Biochemist: The target is CCR4-NOT transcription complex subunit 11 from Enterobius vermicularis: MLFQQVDVPQEYLNRFISSCVQRCDDPTLTSASLCRQVRVICVFLSSLMRNKTWNVHPLSIELQSFALKYSNVREAASLYQAILIAMQSEIPKNETEVHPSLKAD

The starting design is an 83-residue minibinder: QPLLSLLELAIEMIAIFIILIKKKAKNNGNEEHAEYEAEKFFRQMIAFVLDDDEDEEDDEEEEEEEEIEDSLYRVFRSALAAD

Here is the predicted structure of the unmutated complex.
């Protein structure tokens, strides 16, 4: 379905992400399965954020809670830090270049 | 079973990521970077889904996982090329 799309609406992406996070609340998951699922979700979100393809703001509180809940998993701890940095990036440092793509939205 | 569901989830995430990174590259003209990032993401995802424990696998399981990964990579490359 999405494979031939030219765009992913941000509302769809946010619903997808929230559902992925909620799947981790399934008490029938083994510890190994849960860990793999958490790692996969965290790498996905971190990659979206690093490439600036997704705005974390609408889900920031939910995702901070998720990342803290699973902070024993390395990828979740890294995600938590990335969310904090993204929330603070509203104050850019102008050392050599401005971020025109950020401003151009 | 949880493994099959996780693989399906990873495939959906890869599809979403490819759409988003290609759109950004089209707007910014960085198509080679987008291909690099998509492949990097694909490799990370598949590694987490398939590679659980190095010391518990024998040679036959390792070869089977490599064949699955190679098949998924060919599908991934086809999706990346699609418009």
């Amino acid at each position: 379905m999405l494979f031939q799309q030219v765009d992913v609406p941000q509302e769809y992406l946010n619903r997808f992400i929230s559902s992925c996070v909620q799947r981790c609340d399934d008490p029938t998951l083994t510890s190994a399965s849960l860990c793999r699922q958490v790692r996969v979700i965290c790498v996905f979100l971190s990659s979206l954020m690093r490439n600036k393809t997704w705005n974390v703001h609408p889900l920031s509180i939910e995702l901070q809670s998720f990342a803290l809940k699973y902070s024993n998993v390395r990828e979740a701890a890294s995600l938590y830090q990335a969310i904090l940095i993204a929330m603070q990036s509203e104050i850019p440092k102008n050392e050599t270049e401005v971020h025109p793509s950020l401003k151009a939205d | 079973q949880p493994l099959l569901s996780l693989l399906e989830l990873a495939i959906e995430m890869i599809a979403i990521f490819i759409i988003l990174i290609k759109k950004k590259a089209k707007n910014n003209g960085n198509e080679e970077h987008a291909e690099y990032e998509a492949e990097k993401f694909f490799r990370q995802m598949i590694a987490f889904v398939l590679d659980d424990d190095e010391d518990e696998e024998d040679d036959e399981e390792e070869e089977e996982e490599e064949e699955i990964e190679d098949s998924l990579y060919r599908v991934f490359r086809s999706a990346l090329a699609a418009d």

How does it sit?

Structural biologist: Helix 1 lays M13 and I16 against target F16 and F44. Helix 2 adds F41 beside target V43, and helix 3 reaches target F3. These structures are computed, and every verdict on binding is a prediction from the modeled interface, not a measurement.

Biochemist: With that design as the parent, what does H33F+D52F do?

Structural biologist: Binder H33 grazes target N51, and D52 forms a salt bridge with target R36. Predicted binding is about unchanged. F33 still only grazes and F52 finds no steady partner, so the bridge seems dispensable.

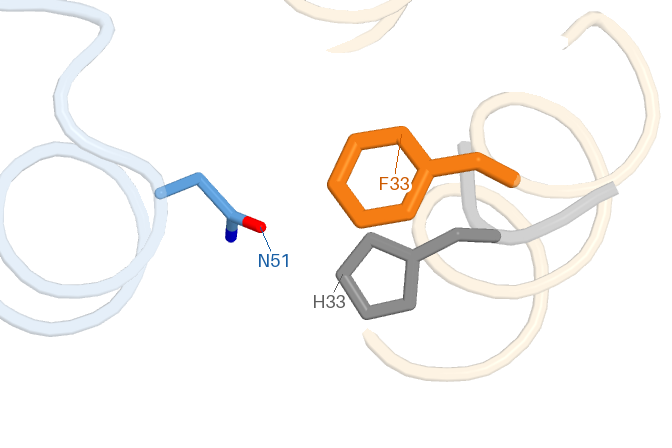
H33F beside target N51, with the old side chain gray, the new one orange and target residues blue. Throughout, dashed lines are the polar contacts of just the one model drawn; the discussion ignores those that don't recur across predictions.

Biochemist: What about F17I+K24A+E37D?

Structural biologist: F17 rests on target S47 and L48, K24 on target N51, K52 and T53, and E37 bonds to target R50 and N51. This variant is less likely to bind, by the model. I17 adds target F44 and D37 keeps the salt bridge, but the grip around target N51 largely disappears, which may explain the drop.

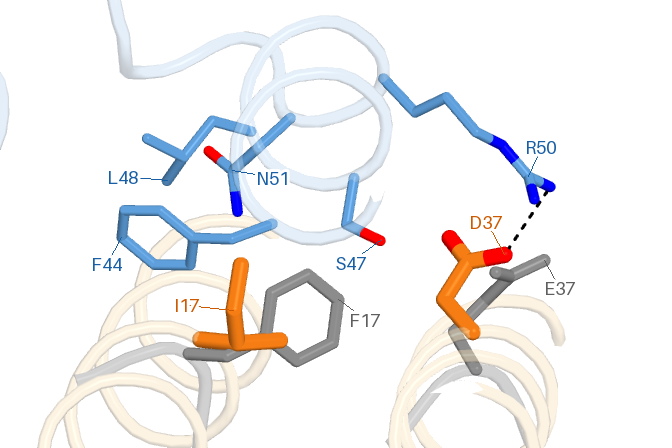
F17I and E37D with target F44, S47, L48, R50 and N51.

Biochemist: And A15L+L20I?

Structural biologist: A15 touches target F3, while L20 meets target V8 and T53. The model sees little difference. I20 adds target L13 and L15 loses its contact, possibly an even trade.

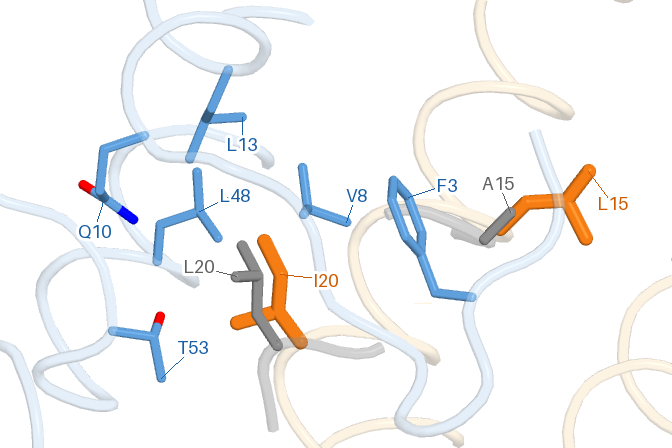
A15L and L20I with target F3, V8, L13 and T53.

Biochemist: How does E12R+I21V fare?

Structural biologist: E12 lies against target L2 and F16 and hydrogen-bonds to target Y12; I21 touches target N51. Binding is predicted to stay similar. R12 keeps only target F16 and V21 retains its partner, suggesting the hydrogen bond matters little.

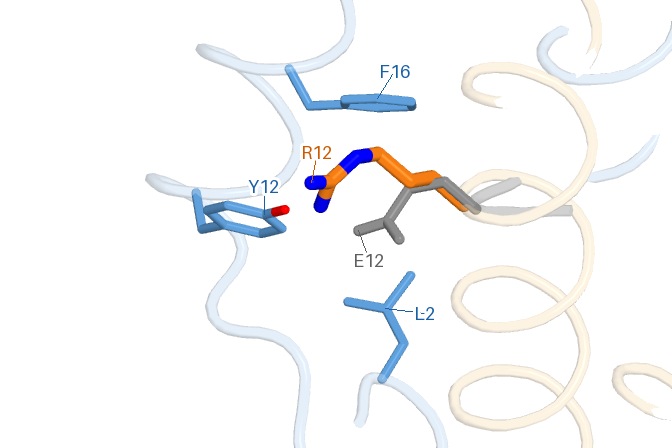
E12R with target L2, Y12 and F16.

Biochemist: What of Q44I+F48Q, in helix 2?

Structural biologist: Both original residues touch target V43, and F48 also reaches target R39 and E75. The variant is about as likely to bind, by the model. Both replacements contact only V43, so the ring appears optional.

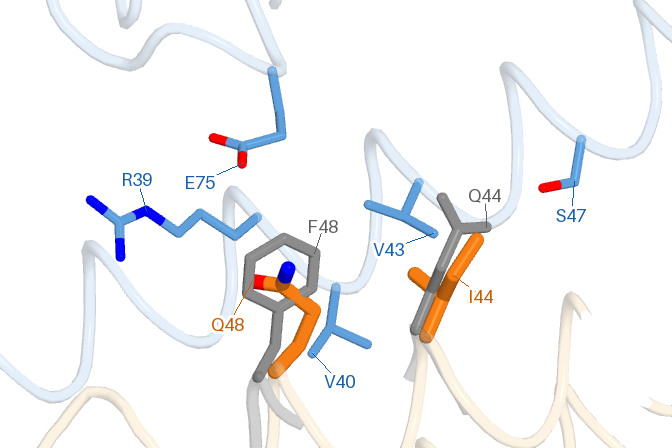
Q44I and F48Q with target R39, V43 and E75.

Biochemist: And K24D+D52Q+A79I?

Structural biologist: K24 lies along target N51 to T53, D52 pairs with target R36, and A79 touches target F3. Together the replacements are predicted to diminish binding sharply. The model cannot place this binder reliably, so no contacts explain why.

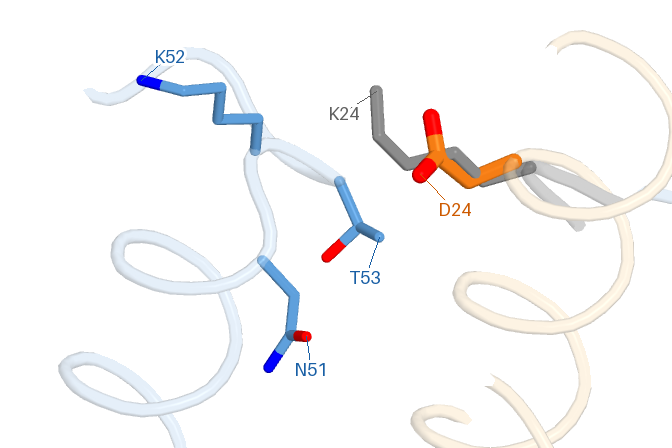
K24D, laid onto the parent's pose, near target N51, K52 and T53.

Biochemist: What happens with F17Y+F41I+D52G?

Structural biologist: F17 covers target S47 and L48, F41 covers target V43, F44 and S47, and D52 pairs with target R36. By the model, binding becomes less likely. Y17 and the G52 backbone gain hydrogen bonds to target N51 and R39, respectively, but I41 keeps only S47, and binder I16 leaves target F44. Thinner hydrophobic packing probably outweighs the new bonds.

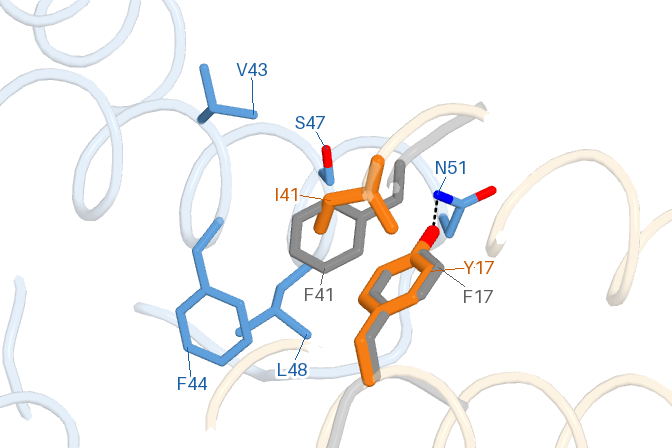
F17Y and F41I with target V43, F44, S47, L48 and N51.

Biochemist: And I16Y+F41I?

Structural biologist: I16 touches target L2, V8 and F16, and shares target F44 with binder F41. Predicted binding holds level. Y16 trades target L2 for Y12 and L13, and both replacements touch F44, so the larger residue may compensate for the smaller.

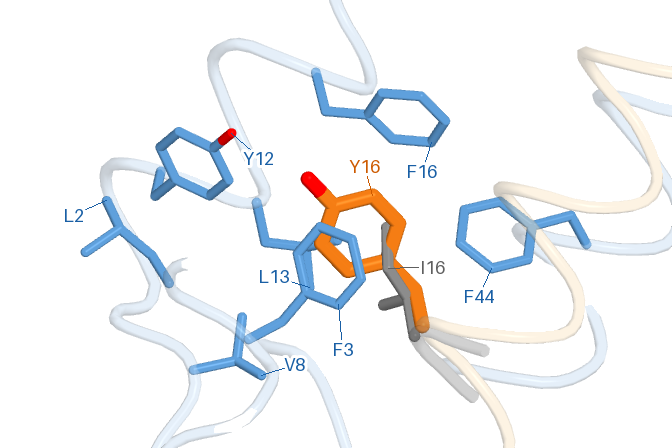
I16Y with target V8, Y12, L13, F16 and F44.

Biochemist: How about F17N+V49L+A79V?

Structural biologist: F17 sits on target S47 and L48, V49 skims target V40, and A79 meets target F3. The prediction hardly moves. N17 hydrogen-bonds to S47, L49 settles onto V40, and V79 loses its contact. Position 17 apparently can do without a ring here.

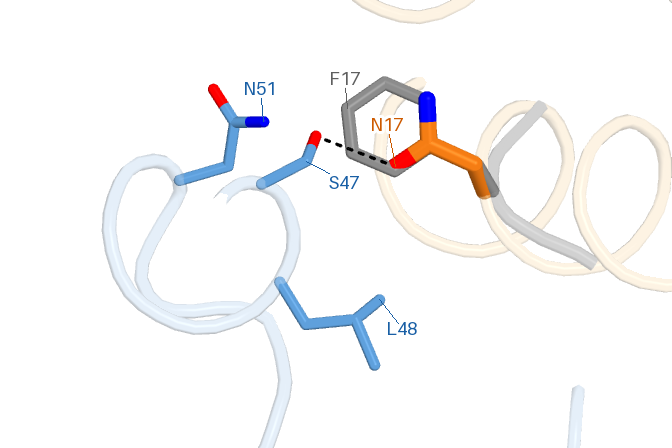
F17N with target S47, L48 and N51.

Biochemist: What about I19Y+K24Q+V75Y?

Structural biologist: I19 touches target L2, D7 and V8, K24 lies along target N51 to T53, and V75 skims target F3. This combination is predicted to boost binding and becomes the parent. Y19 spans target V6 to V8 and hydrogen-bonds to D7, which loses its salt bridge with binder K23. Q24 bonds to the backbone of target N51 and K52. Y75 covers target L2 and F3, and binder I11 and I14 also close on F3. Burying that ring and adding hydrogen bonds may both help, though no replacement is isolated.

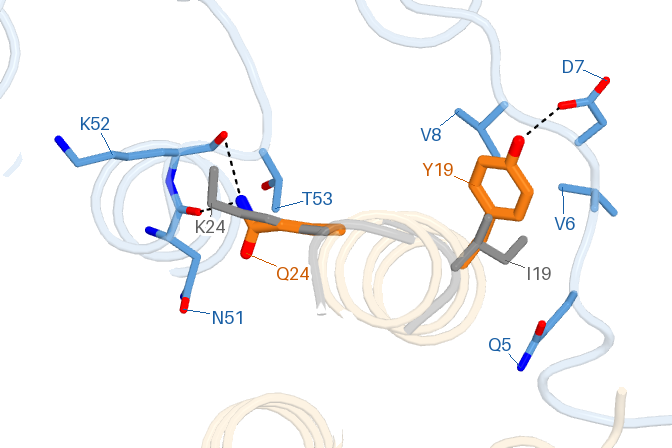
I19Y and K24Q with target V6, D7, V8, N51 and K52.

Biochemist: On that parent, what does I11V+E37Y+L72F do?

Structural biologist: I11 touches target L2 and F3, L72 also meets F3, and E37 bonds to target R50 and N51. The variant is far less likely to bind, by the model. V11 and F72 lack steady contacts, Y37 merely brushes N51, and binder I14, A15 and F42 release F3. Both the hydrophobic and polar losses plausibly contribute.

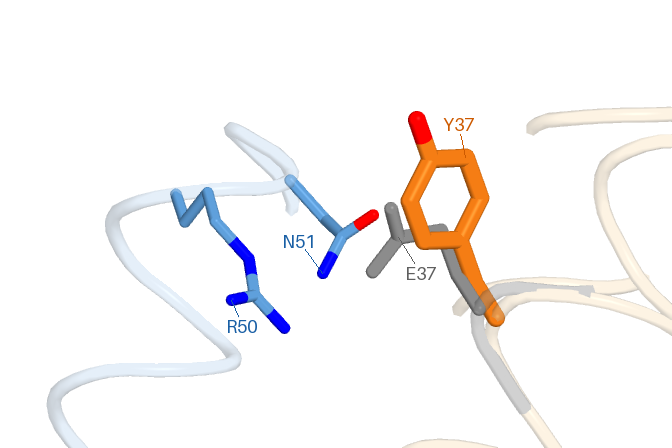
E37Y with target R50 and N51.

Biochemist: And I18V+F41P?

Structural biologist: I18 grazes target F3, while F41 covers target V43, F44 and S47. A large drop in binding is predicted. P41 keeps only S47, V18 has no steady partner, and binder I11 loses target L2 and F3. Proline lacks a backbone hydrogen-bond donor and probably distorts helix 2.

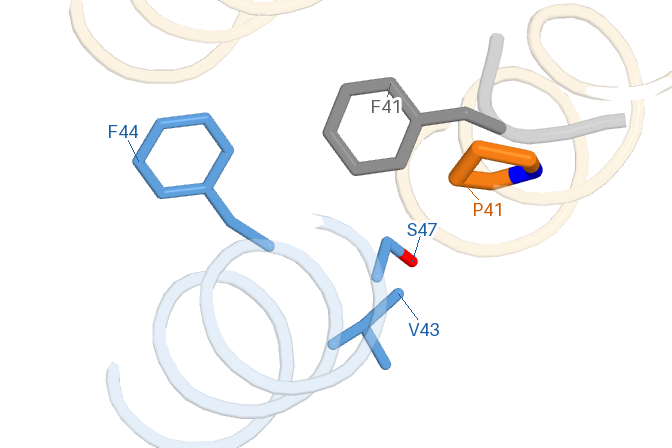
F41P with target V43, F44 and S47.

Biochemist: What comes of S5A+F48L?

Structural biologist: S5 only brushes target R23 in this parent, and F48 touches target R39, V43 and E75. The model makes this variant more likely to bind, so it becomes the parent. A5 still brushes R23, while L48 trades E75 for target V40. Leucine may fit the valine patch better, and alanine favors helices, but their effects cannot be separated.

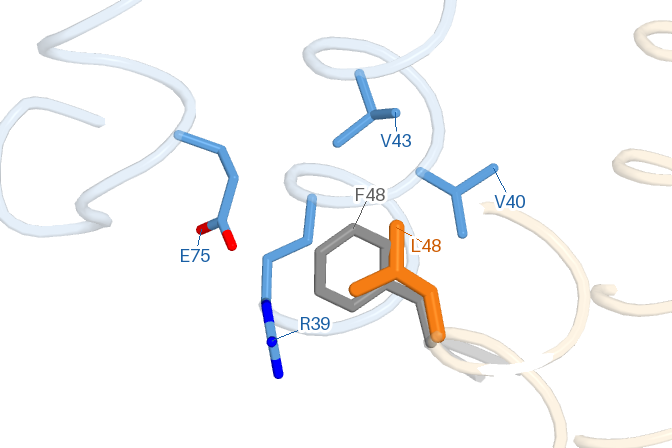
F48L with target R39, V40, V43 and E75.

Biochemist: And Q24M+E37Y+A79M?

Structural biologist: Q24 bonds to the backbone of target N51 and K52, E37 also bonds to N51, and A79 touches target F3. These replacements are predicted to diminish binding. M24 and Y37 still touch N51, but without hydrogen bonds, and binder M79, I11, I14 and A15 are off F3. Either loss could be responsible.

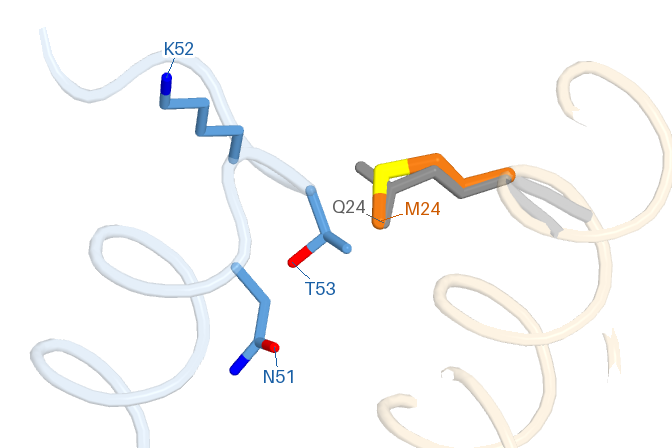
Q24M with target N51, K52 and T53.

Biochemist: How does Y19I+I21M+E69A do?

Structural biologist: Y19 spans target V6 to V8, I21 touches target N51, and E69 has no steady partner. Binding is less likely, by the model. M21 keeps N51, but I19 loses V6 and the hydrogen bond to target D7, and packing around target F3 thins. Binder K23 regains its salt bridge, apparently without making up the difference.

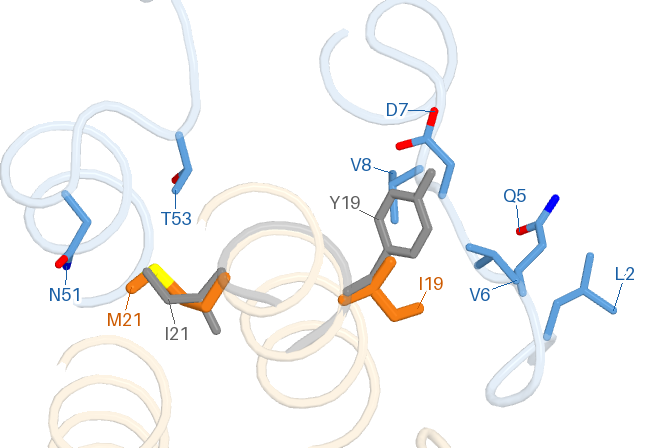
Y19I and I21M with target V6, D7, V8 and N51.

Biochemist: What about A5Q+L20H?

Structural biologist: A5 skims target R23, and L20 rests on target T53. Predicted binding diminishes. Binder Q5 makes no lasting contact, while H20 adds target P9 and L13. However, binder L9 loses R23, and I11 and I14 leave target F3, which may cost more than histidine gains.

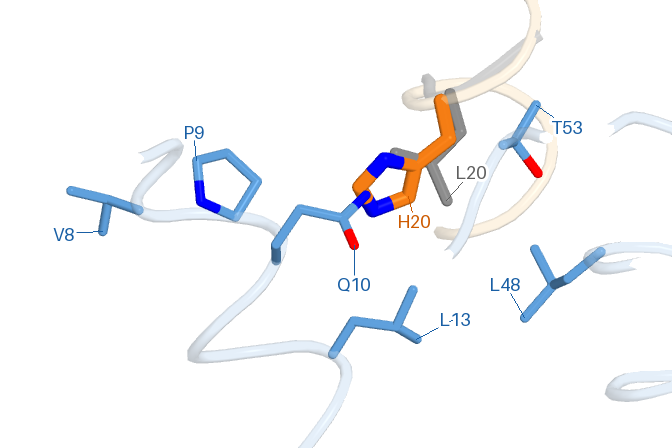
L20H with target P9, L13 and T53.

Biochemist: And Y19I+Q24K+F76Y?

Structural biologist: Y19 hydrogen-bonds to target D7, Q24 to the backbone of target N51 and K52, and F76 touches target F3. The model rates this variant less likely to bind. I19 and K24 stay in contact without those bonds, and binder Y76, I11 and I14 are off F3. Again, both losses probably matter.

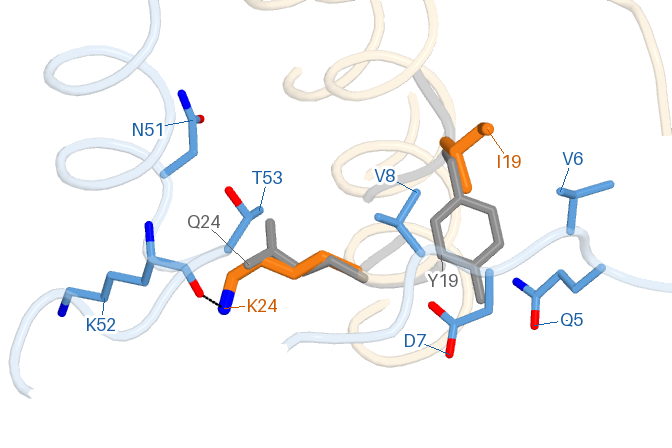
Y19I and Q24K with target V6, D7, V8, N51, K52 and T53.

Biochemist: What does F17M+Y19N give?

Structural biologist: F17 lies on target S47 and L48, and Y19 along target V6 to V8. The pair is predicted to diminish binding. M17 adds target F44 and N19 bonds to the backbone of V6 and V8, yet binder I11, I14 and A15 lose target F3. Tyrosine's bulk may help hold that target loop in place.

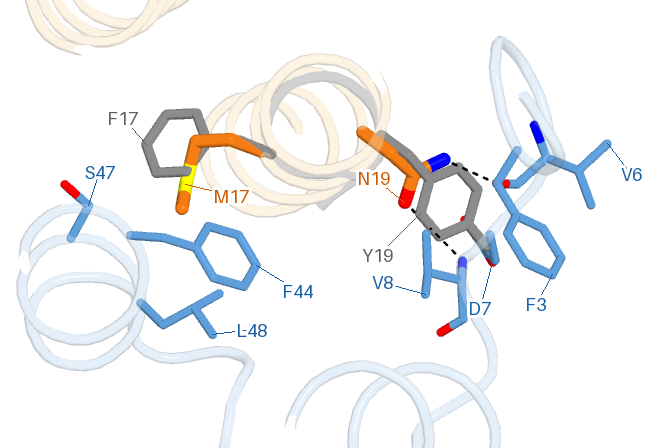
F17M and Y19N with target F3, V6, V8, F44, S47 and L48.

Biochemist: Which design comes out best overall?

Structural biologist: The predictions favor the one carrying S5A+I19Y+K24Q+F48L+V75Y: QPLLALLELAIEMIAIFIYLIKKQAKNNGNEEHAEYEAEKFFRQMIALVLDDDEDEEDDEEEEEEEEIEDSLYRYFRSALAAD

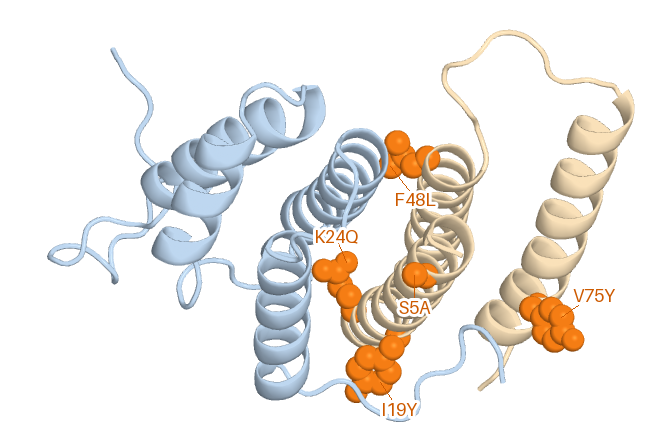
The final complex, with the target pale blue, the binder pale orange and side chains that differ from the start as orange spheres.

Biochemist: So what does this target want from a binder?

Structural biologist: The predictions favor a hydrophobic center, with binder M13, I16 and F41 over the target's F16 and F44 patch, and L48 on target V40 and V43. They also favor enclosing target F3 with nonpolar and aromatic side chains, including binder I11, I14, L72, Y75 and F76. At the edges they prefer hydrogen bonds: Y19 to target D7, and Q24 and E37 around target N51.

Binder positions 12, 44 and 52 look more tolerant. The predictions argue against proline at 41, giving up the bonds around target N51, and uncovering target F3, even for new contacts elsewhere. Because the replacements come in groups, these single-position preferences remain inferences.